User: The target is the nickel-type superoxide dismutase maturation protease from a Chloroflexota bacterium.

Target sequence: MPGRRWRFAAFPMRIHGSSMLPLLPEGALVLAVPVSARTVLRVGDVVAARRPDRPQVELIKRISEIRAPGTYYLLGDNPLESTDSRHFGVVTQEHMTARVRWRYWPFPPRALS

Starting nanobody binder, numbered sequentially along the chain: QVQLQESGGGLVQAGGSLRLSCAASGTDFDEDAWGWYRQAPGKQREWVAGILPLGIATYADFVKGRFTISRDNAKNTVFLQMNSLKPEDTAVYYCNRINPPSSGGGDPWGKGTQVTVSS

The two are predicted to dock like this:
Amino acid sequence: MPGRRWRFAAFPMRIHGSSMLPLLPEGALVLAVPVSARTVLRVGDVVAARRPDRPQVELIKRISEIRAPGTYYLLGDNPLESTDSRHFGVVTQEHMTARVRWRYWPFPPRALS
Amino acid sequence: QVQLQESGGGLVQAGGSLRLSCAASGTDFDEDAWGWYRQAPGKQREWVAGILPLGIATYADFVKGRFTISRDNAKNTVFLQMNSLKPEDTAVYYCNRINPPSSGGGDPWGKGTQVTVSS
């Protein structure tokens, strides 16, 4: 069978806020893939995660450190404008919703993780 | 290691068309994003177009409406259809995989393919 169908594995997202400047400004368009319990995440990956102390809040941050298996310290790329693990501590795998893979706007496109 | 071969360049009159091809190997082609870049004499290499998984295509402002990037996953090939060519499109055209900043360096560049647009 030629090629895989990408539409079912990846989905678009719009970025809000300034915590991931300069790479992901307000309104940036990205392509993300879902995270499951089996997904291997690494330092440097950009992720969507539910904030553990406010699970209704979803945020986009970078994994700066893996402190134990499935336990991640998340930082925004723009520390002055970011509420991240400095404020709410580590985030476990169960709170990870997606890995943000590509920015397709603004141009030029960039792979994120 | 990714290996790339660009082709399809040539000499064409202004207003003409060319179709560039980039054959890629040494990668999981379907999972990767691909870009076309160009370098004119005395200038730095610049991004022209990109195609992501799901077929999302993006273009530099100078290209809008004239070029179309596409991919054929069965052939591990990226294409750039270039229409309404102008003398300022004269350059060596390169393809490459779009890599994340945190990966171990970028992939090597191919030799490129020369596009020359005469008036």

Advisor: All structures and binding outcomes here are computer predictions, not measurements.

User: What happens with isoleucine in place of Leu54 and leucine in place of Ile56, both in the binder's CDR2?

Advisor: The mutant ranks worse than the starting design, which remains the running best. Both mutations keep the side chains hydrophobic and only move a branch. Neither design has a reliable placement on the target, so contacts cannot explain the difference.

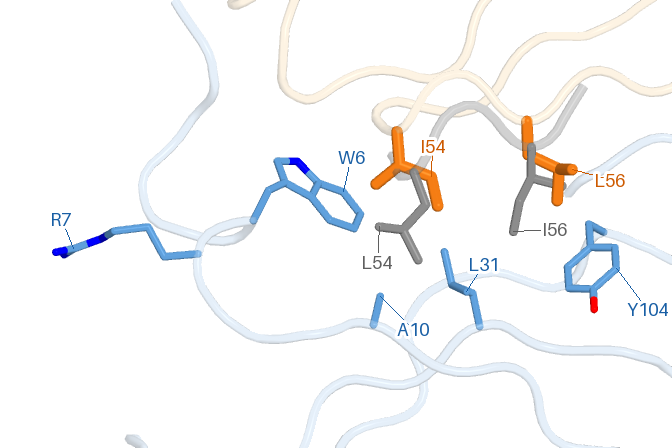
Isoleucine in place of Leu54 and leucine in place of Ile56 near target Ala10, Leu31 and Tyr104, with old side chains gray, new ones orange and target residues blue. In every panel, a dashed line is a polar contact in that particular model; the description keeps to bonds found in a majority of the models.

User: What about serine in place of Thr58 in CDR2, with glycine in place of Asn99 in CDR3?

Advisor: The modelled interface improves greatly, and this mutant becomes the running best. A well-defined pose appears, with binder Ser58 resting against target Phe107 and binder Gly99 making a backbone-to-backbone hydrogen bond with target Ala111. Smaller residues may let the chains approach more closely, though neither mutation can be credited separately.

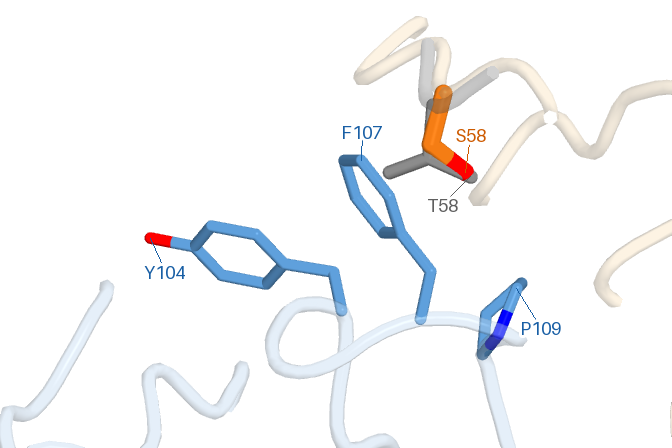
Serine in place of Thr58, with target Tyr104, Phe107 and Pro109.

User: On that new background, how does leucine in place of Ile56 fare alone?

Advisor: Computed binding goes down, so Ile56 stays. The isoleucine lies against target Leu31 and Tyr104, whereas leucine keeps only Tyr104. The two are isomers, which suggests that shape matters here as well as hydrophobicity.

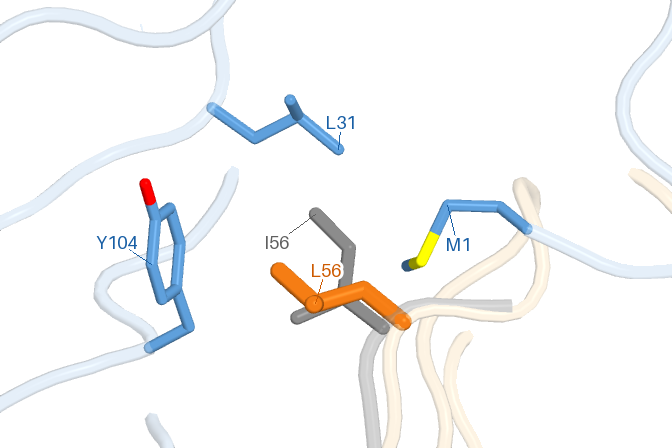
Leucine in place of Ile56, with target Leu31 and Tyr104.

User: And alanine in place of Pro53, in CDR2?

Advisor: That is expected to hurt badly. In the running best, the proline nestles against target Trp6 and Trp102; with alanine, the binder cannot be placed reliably. Proline's ring offers aromatic side chains a nonpolar surface and also restrains the loop, and either role could matter.

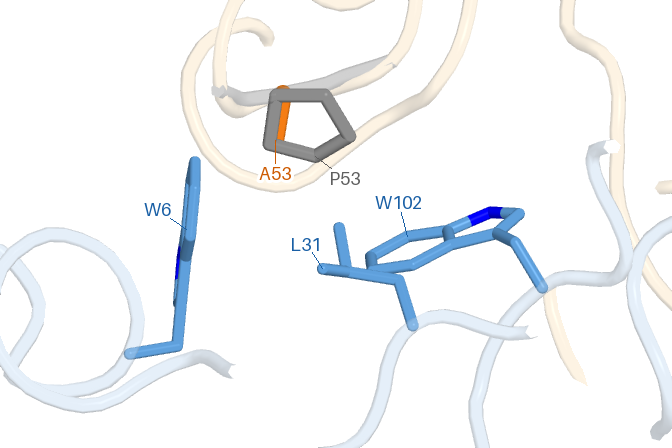
Alanine in place of Pro53, overlaid on the earlier pose, with target Trp6, Leu31 and Trp102.

User: Suppose CDR2 takes leucine in place of Gly50 and leucine in place of Tyr59?

Advisor: The pair ranks far worse and is dropped. Binder Gly50 only grazes target Pro109, as binder Tyr59 does target Phe107, yet the mutant has no dependable pose. Crowding at position 50 or lost support from the tyrosine is possible, but such light contacts do not settle it.

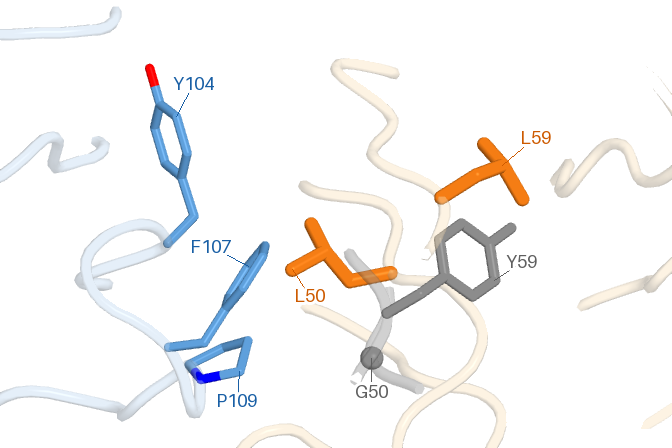
Leucines in place of Gly50 and Tyr59, with target Tyr104, Phe107 and Pro109.

User: What do glutamate in place of Asp30, in CDR1, and aspartate in place of Leu52, in CDR2, do?

Advisor: They are expected to reduce affinity sharply. In the running best, Asp30 forms a salt bridge with target Arg7, and Leu52 sits against target Leu31, Trp102 and Tyr104. The mutant's placement is uncertain. Burying a charge in that hydrophobic patch is plausibly costly, although the glutamate may contribute too.

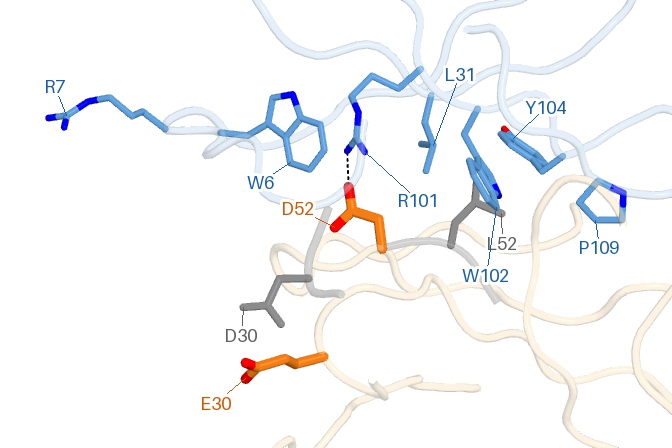
Glutamate in place of Asp30 and aspartate in place of Leu52, with target Arg7, Leu31, Trp102 and Tyr104.

User: What if glutamate in place of Asp30 is paired with arginine in place of Ser58?

Advisor: The modelled interface deteriorates severely, leaving no clear pose. Glutamate keeps the charge that pairs with target Arg7 but reaches farther, while arginine puts a long, charged chain where serine meets target Phe107. Glutamate is common to this mutant and the previous one, but is never tested alone, so its share is unknown.

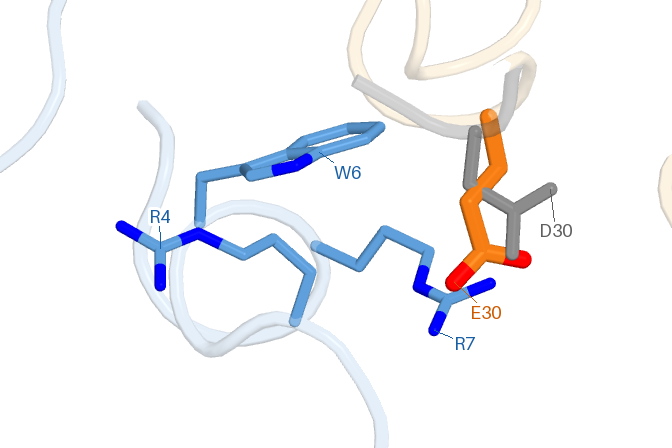
Glutamate in place of Asp30, overlaid on the earlier pose, with target Arg4, Trp6 and Arg7.

User: How about tyrosine in place of Gly99?

Advisor: Computed binding falls steeply, and Gly99 stays. Its backbone hydrogen bond with target Ala111 gives way to an unresolved pose. Tyrosine has the same backbone groups, so its bulk or narrower range of backbone angles probably prevents the close approach.

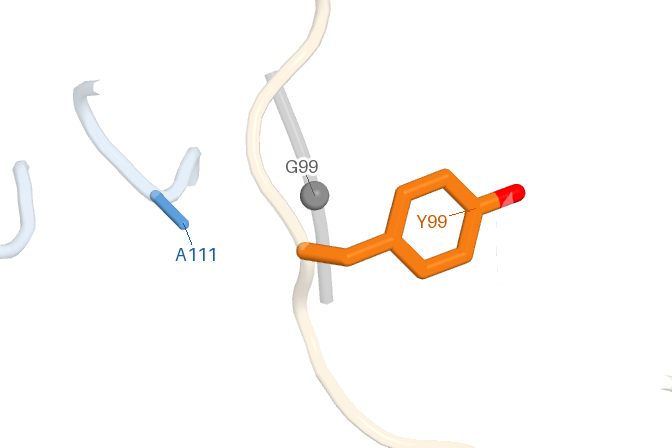
Tyrosine in place of Gly99, with target Ala111.

User: What is the result of leucine in place of Pro53?

Advisor: This ranks far below the running best. The proline's fit against target Trp6 and Trp102 is replaced by no trustworthy arrangement. With alanine and leucine both faring poorly, the position seems to need proline's shape or rigidity, beyond simply being nonpolar.

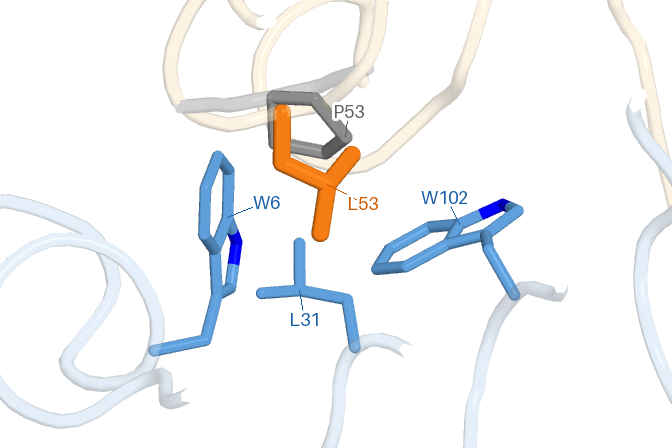
Leucine in place of Pro53, overlaid on the earlier pose, with target Trp6, Leu31 and Trp102.

User: And lysine in place of Pro100, in CDR3?

Advisor: A large loss of affinity is predicted. Binder Pro100 leans on target Ala111, while the lysine mutant has no settled position. Lysine may loosen the backbone beside binder Gly99, and its positive charge may be unwelcome near target Arg110.

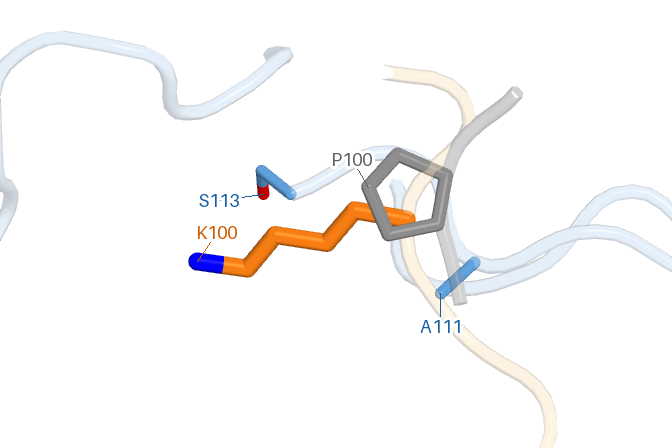
Lysine in place of Pro100, with target Ala111 and Ser113.

User: What follows from asparagine in place of Ile98 and glycine in place of Pro100, both in CDR3?

Advisor: Together they are expected to hurt greatly, so neither is kept. Binder Ile98 covers target Pro109 and Arg110, and binder Pro100 meets target Ala111; the mutant has no convincing pose. A polar asparagine and a flexible glycine could each weaken this nonpolar fit, and their effects cannot be separated.

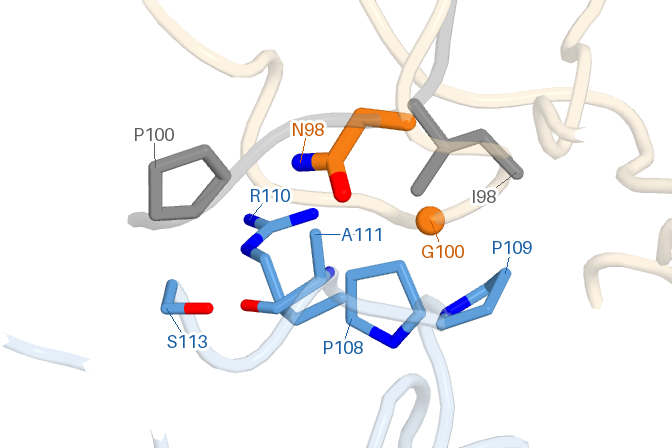
Asparagine in place of Ile98 and glycine in place of Pro100, overlaid on the earlier pose, with target Pro109, Arg110 and Ala111.

User: How does glycine in place of Pro101, also in CDR3, compare?

Advisor: It is expected to enhance affinity and becomes the running best. The proline rests on target Leu23 and Arg110, whereas glycine hydrogen-bonds to Arg110 through its backbone. Elsewhere, binder Asp32 gains a salt bridge with target Arg101, binder Pro53 reaches target Leu31, and binder Pro100 reaches target Ser113. The added flexibility may let the wider interface settle.

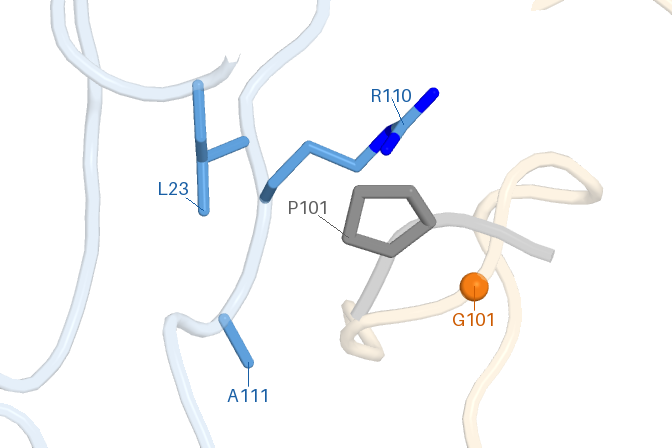
Glycine in place of Pro101, with target Leu23, Arg110 and Ala111.

User: From there, what about tyrosine in place of Glu31, in CDR1, with lysine in place of Ile56?

Advisor: The mutant ranks much worse. Binder Glu31 just brushes target Arg101 and Trp102, while the tyrosine lies against target Arg5 and Trp6. Lysine keeps isoleucine's contact with target Tyr104, but binder Pro53 loses target Leu31. The new aromatic contacts apparently do not offset a disturbed hydrophobic patch, whichever mutation disturbs it.

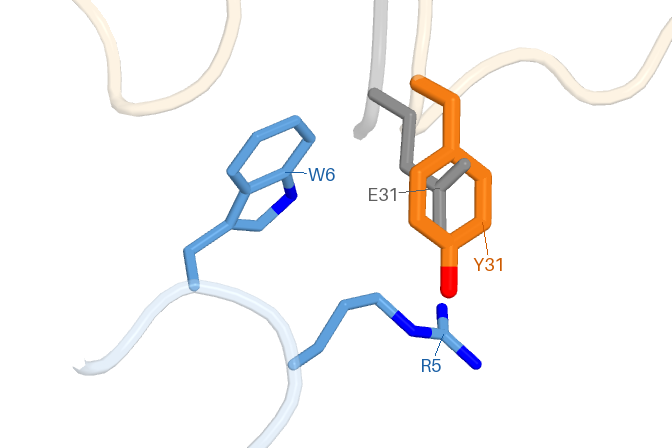
Tyrosine in place of Glu31, with target Arg5 and Trp6.

User: What happens with glycine in place of Leu52 and lysine in place of Leu54?

Advisor: Computed binding drops heavily, and the pose becomes unreliable. Glycine removes the side chain that meets target Leu31, Trp102 and Tyr104, and lysine brings charge where binder Leu54 touches target Ala10. Both mutants that replace Leu52 suggest it is an anchor, though each carries a second mutation.

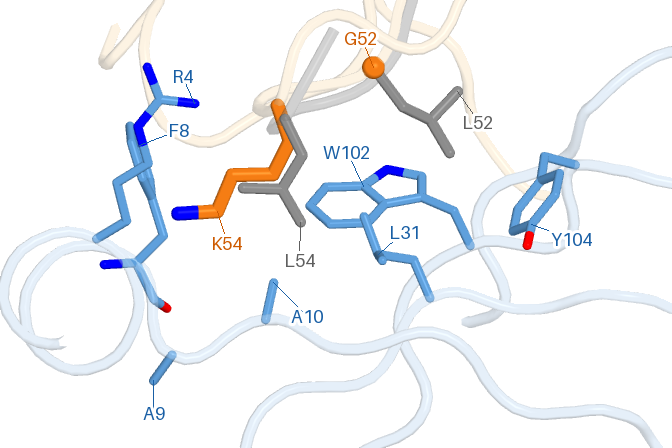
Glycine in place of Leu52 and lysine in place of Leu54, overlaid on the earlier pose, with target Ala10, Leu31, Trp102 and Tyr104.

User: And threonine in place of Ile56?

Advisor: The modelled interface deteriorates, so isoleucine stays. Threonine, branched like isoleucine but smaller and polar, loses target Tyr104 and finds no lasting partner. Binder Leu54 picks up target Arg7, but binder Leu52 and Pro53 both leave target Leu31, and the salt bridge from binder Asp32 to target Arg101 goes. Isoleucine therefore seems to help seat its neighbours.

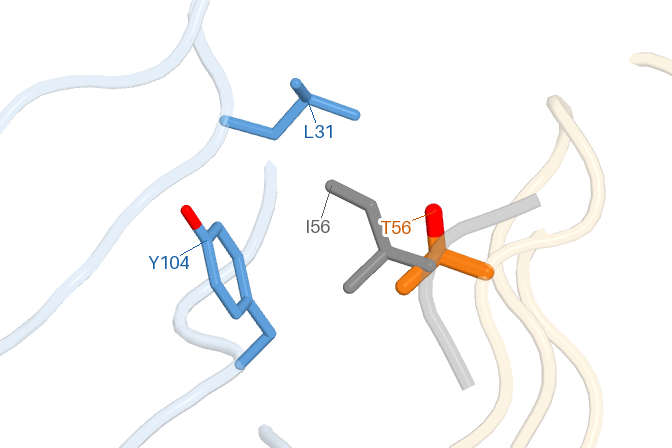
Threonine in place of Ile56, with target Leu31 and Tyr104.

User: What does tryptophan in place of Ser58 do?

Advisor: It is expected to hurt considerably. Tryptophan keeps serine's contact with target Phe107 and adds target Pro109, but the binder shifts. Binder Leu52 also gains Pro109, and binder Glu31 gains contact with target Val33 and a backbone hydrogen bond to target Arg101. However, the binder's framework Trp47 loses target Phe107, Pro108 and Pro109. The new ring seems to displace a more valuable one.

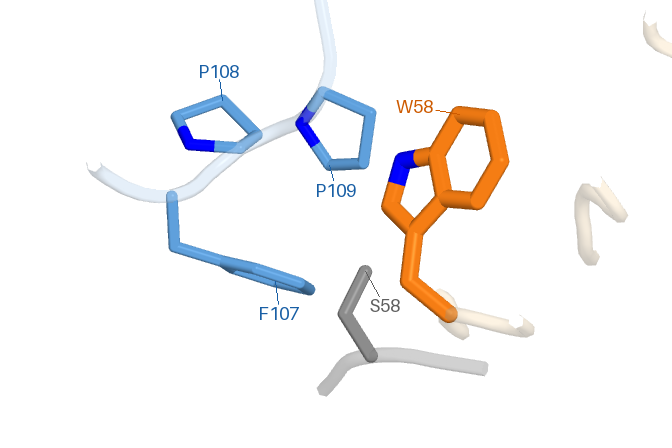
Tryptophan in place of Ser58, with target Phe107, Pro108 and Pro109.

User: How about leucine in place of Pro53 together with tryptophan in place of Ile98?

Advisor: That combination ranks far worse, with no credible pose. In the running best, Pro53 meets target Leu31 and Trp102, and Ile98 meets target Pro109 and Arg110. Leucine at 53 already fares poorly alone on the earlier background, so this says little about the tryptophan.

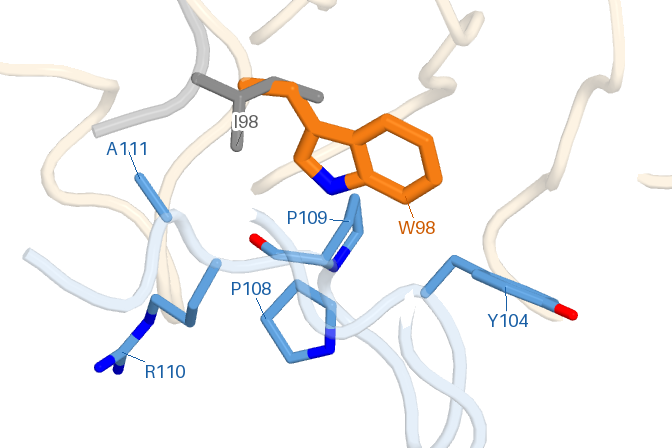
Tryptophan in place of Ile98, overlaid on the earlier pose, with target Pro109, Arg110 and Ala111.

User: And tyrosine in place of Leu54 with leucine in place of Ile98?

Advisor: These are expected to reduce affinity substantially, and the running best stands. Tyrosine only skims target Ala10, where Leu54 sits snugly. Leucine at 98 keeps target Pro109 and Arg110 and adds target Ala111, but binder Pro100 loses Ala111 and binder Asp32 loses its salt bridge with target Arg101. Leucine may intrude on the proline's place, though either mutation could drive the decline.

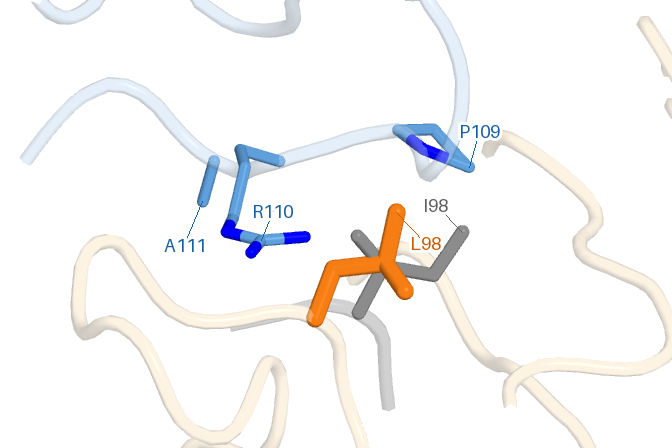
Leucine in place of Ile98, with target Pro109, Arg110 and Ala111.

User: Which design is best overall?

Advisor: The one with serine in place of Thr58, glycine in place of Asn99 and glycine in place of Pro101. It ranks far better than the start, and its interface is predicted with confidence.

Its sequence: QVQLQESGGGLVQAGGSLRLSCAASGTDFDEDAWGWYRQAPGKQREWVAGILPLGIASYADFVKGRFTISRDNAKNTVFLQMNSLKPEDTAVYYCNRIGPGSSGGGDPWGKGTQVTVSS

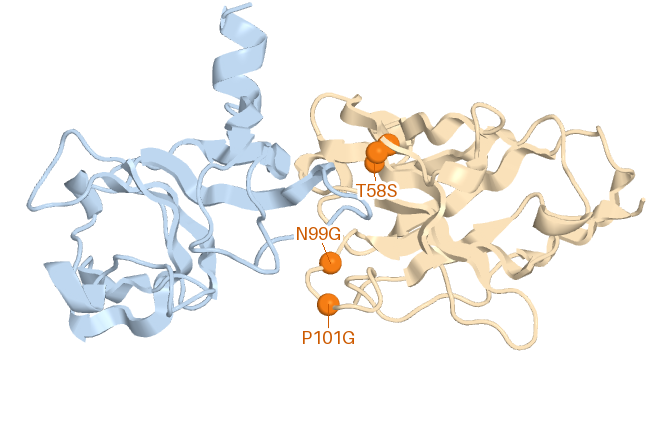
The whole final complex, with the target pale blue, the binder pale orange and side chains that differ from the start as orange spheres.

User: What does this target want from a binder?

Advisor: The predictions favor a closely fitted nonpolar surface over target Leu31, Trp102 and Tyr104. Binder Leu52, Pro53 and Ile56 supply it, with Ala33 also on Trp102 and Leu54 on target Ala10. Proline at 53 and isoleucine at 56 outrank every replacement tried. Nearby, binder Asp32 provides a negative charge for target Arg101.

Along the target's loop from Phe107 to Ser113, they favor binder Trp47 against Phe107, Pro108 and Pro109, with a small serine at binder position 58 leaving it room. In CDR3, Ile98 and Pro100 provide compact nonpolar contacts, while Gly99 and Gly101 use their backbones to hydrogen-bond with target Ala111 and Arg110, respectively.

They argue against bulk at binder positions 58 and 99, lysine at 100 and a small polar residue at 56. Charge in the hydrophobic patch also looks unfavorable, though that evidence comes only from paired mutations. Avoid gaining a local contact at the cost of those that already seat the binder.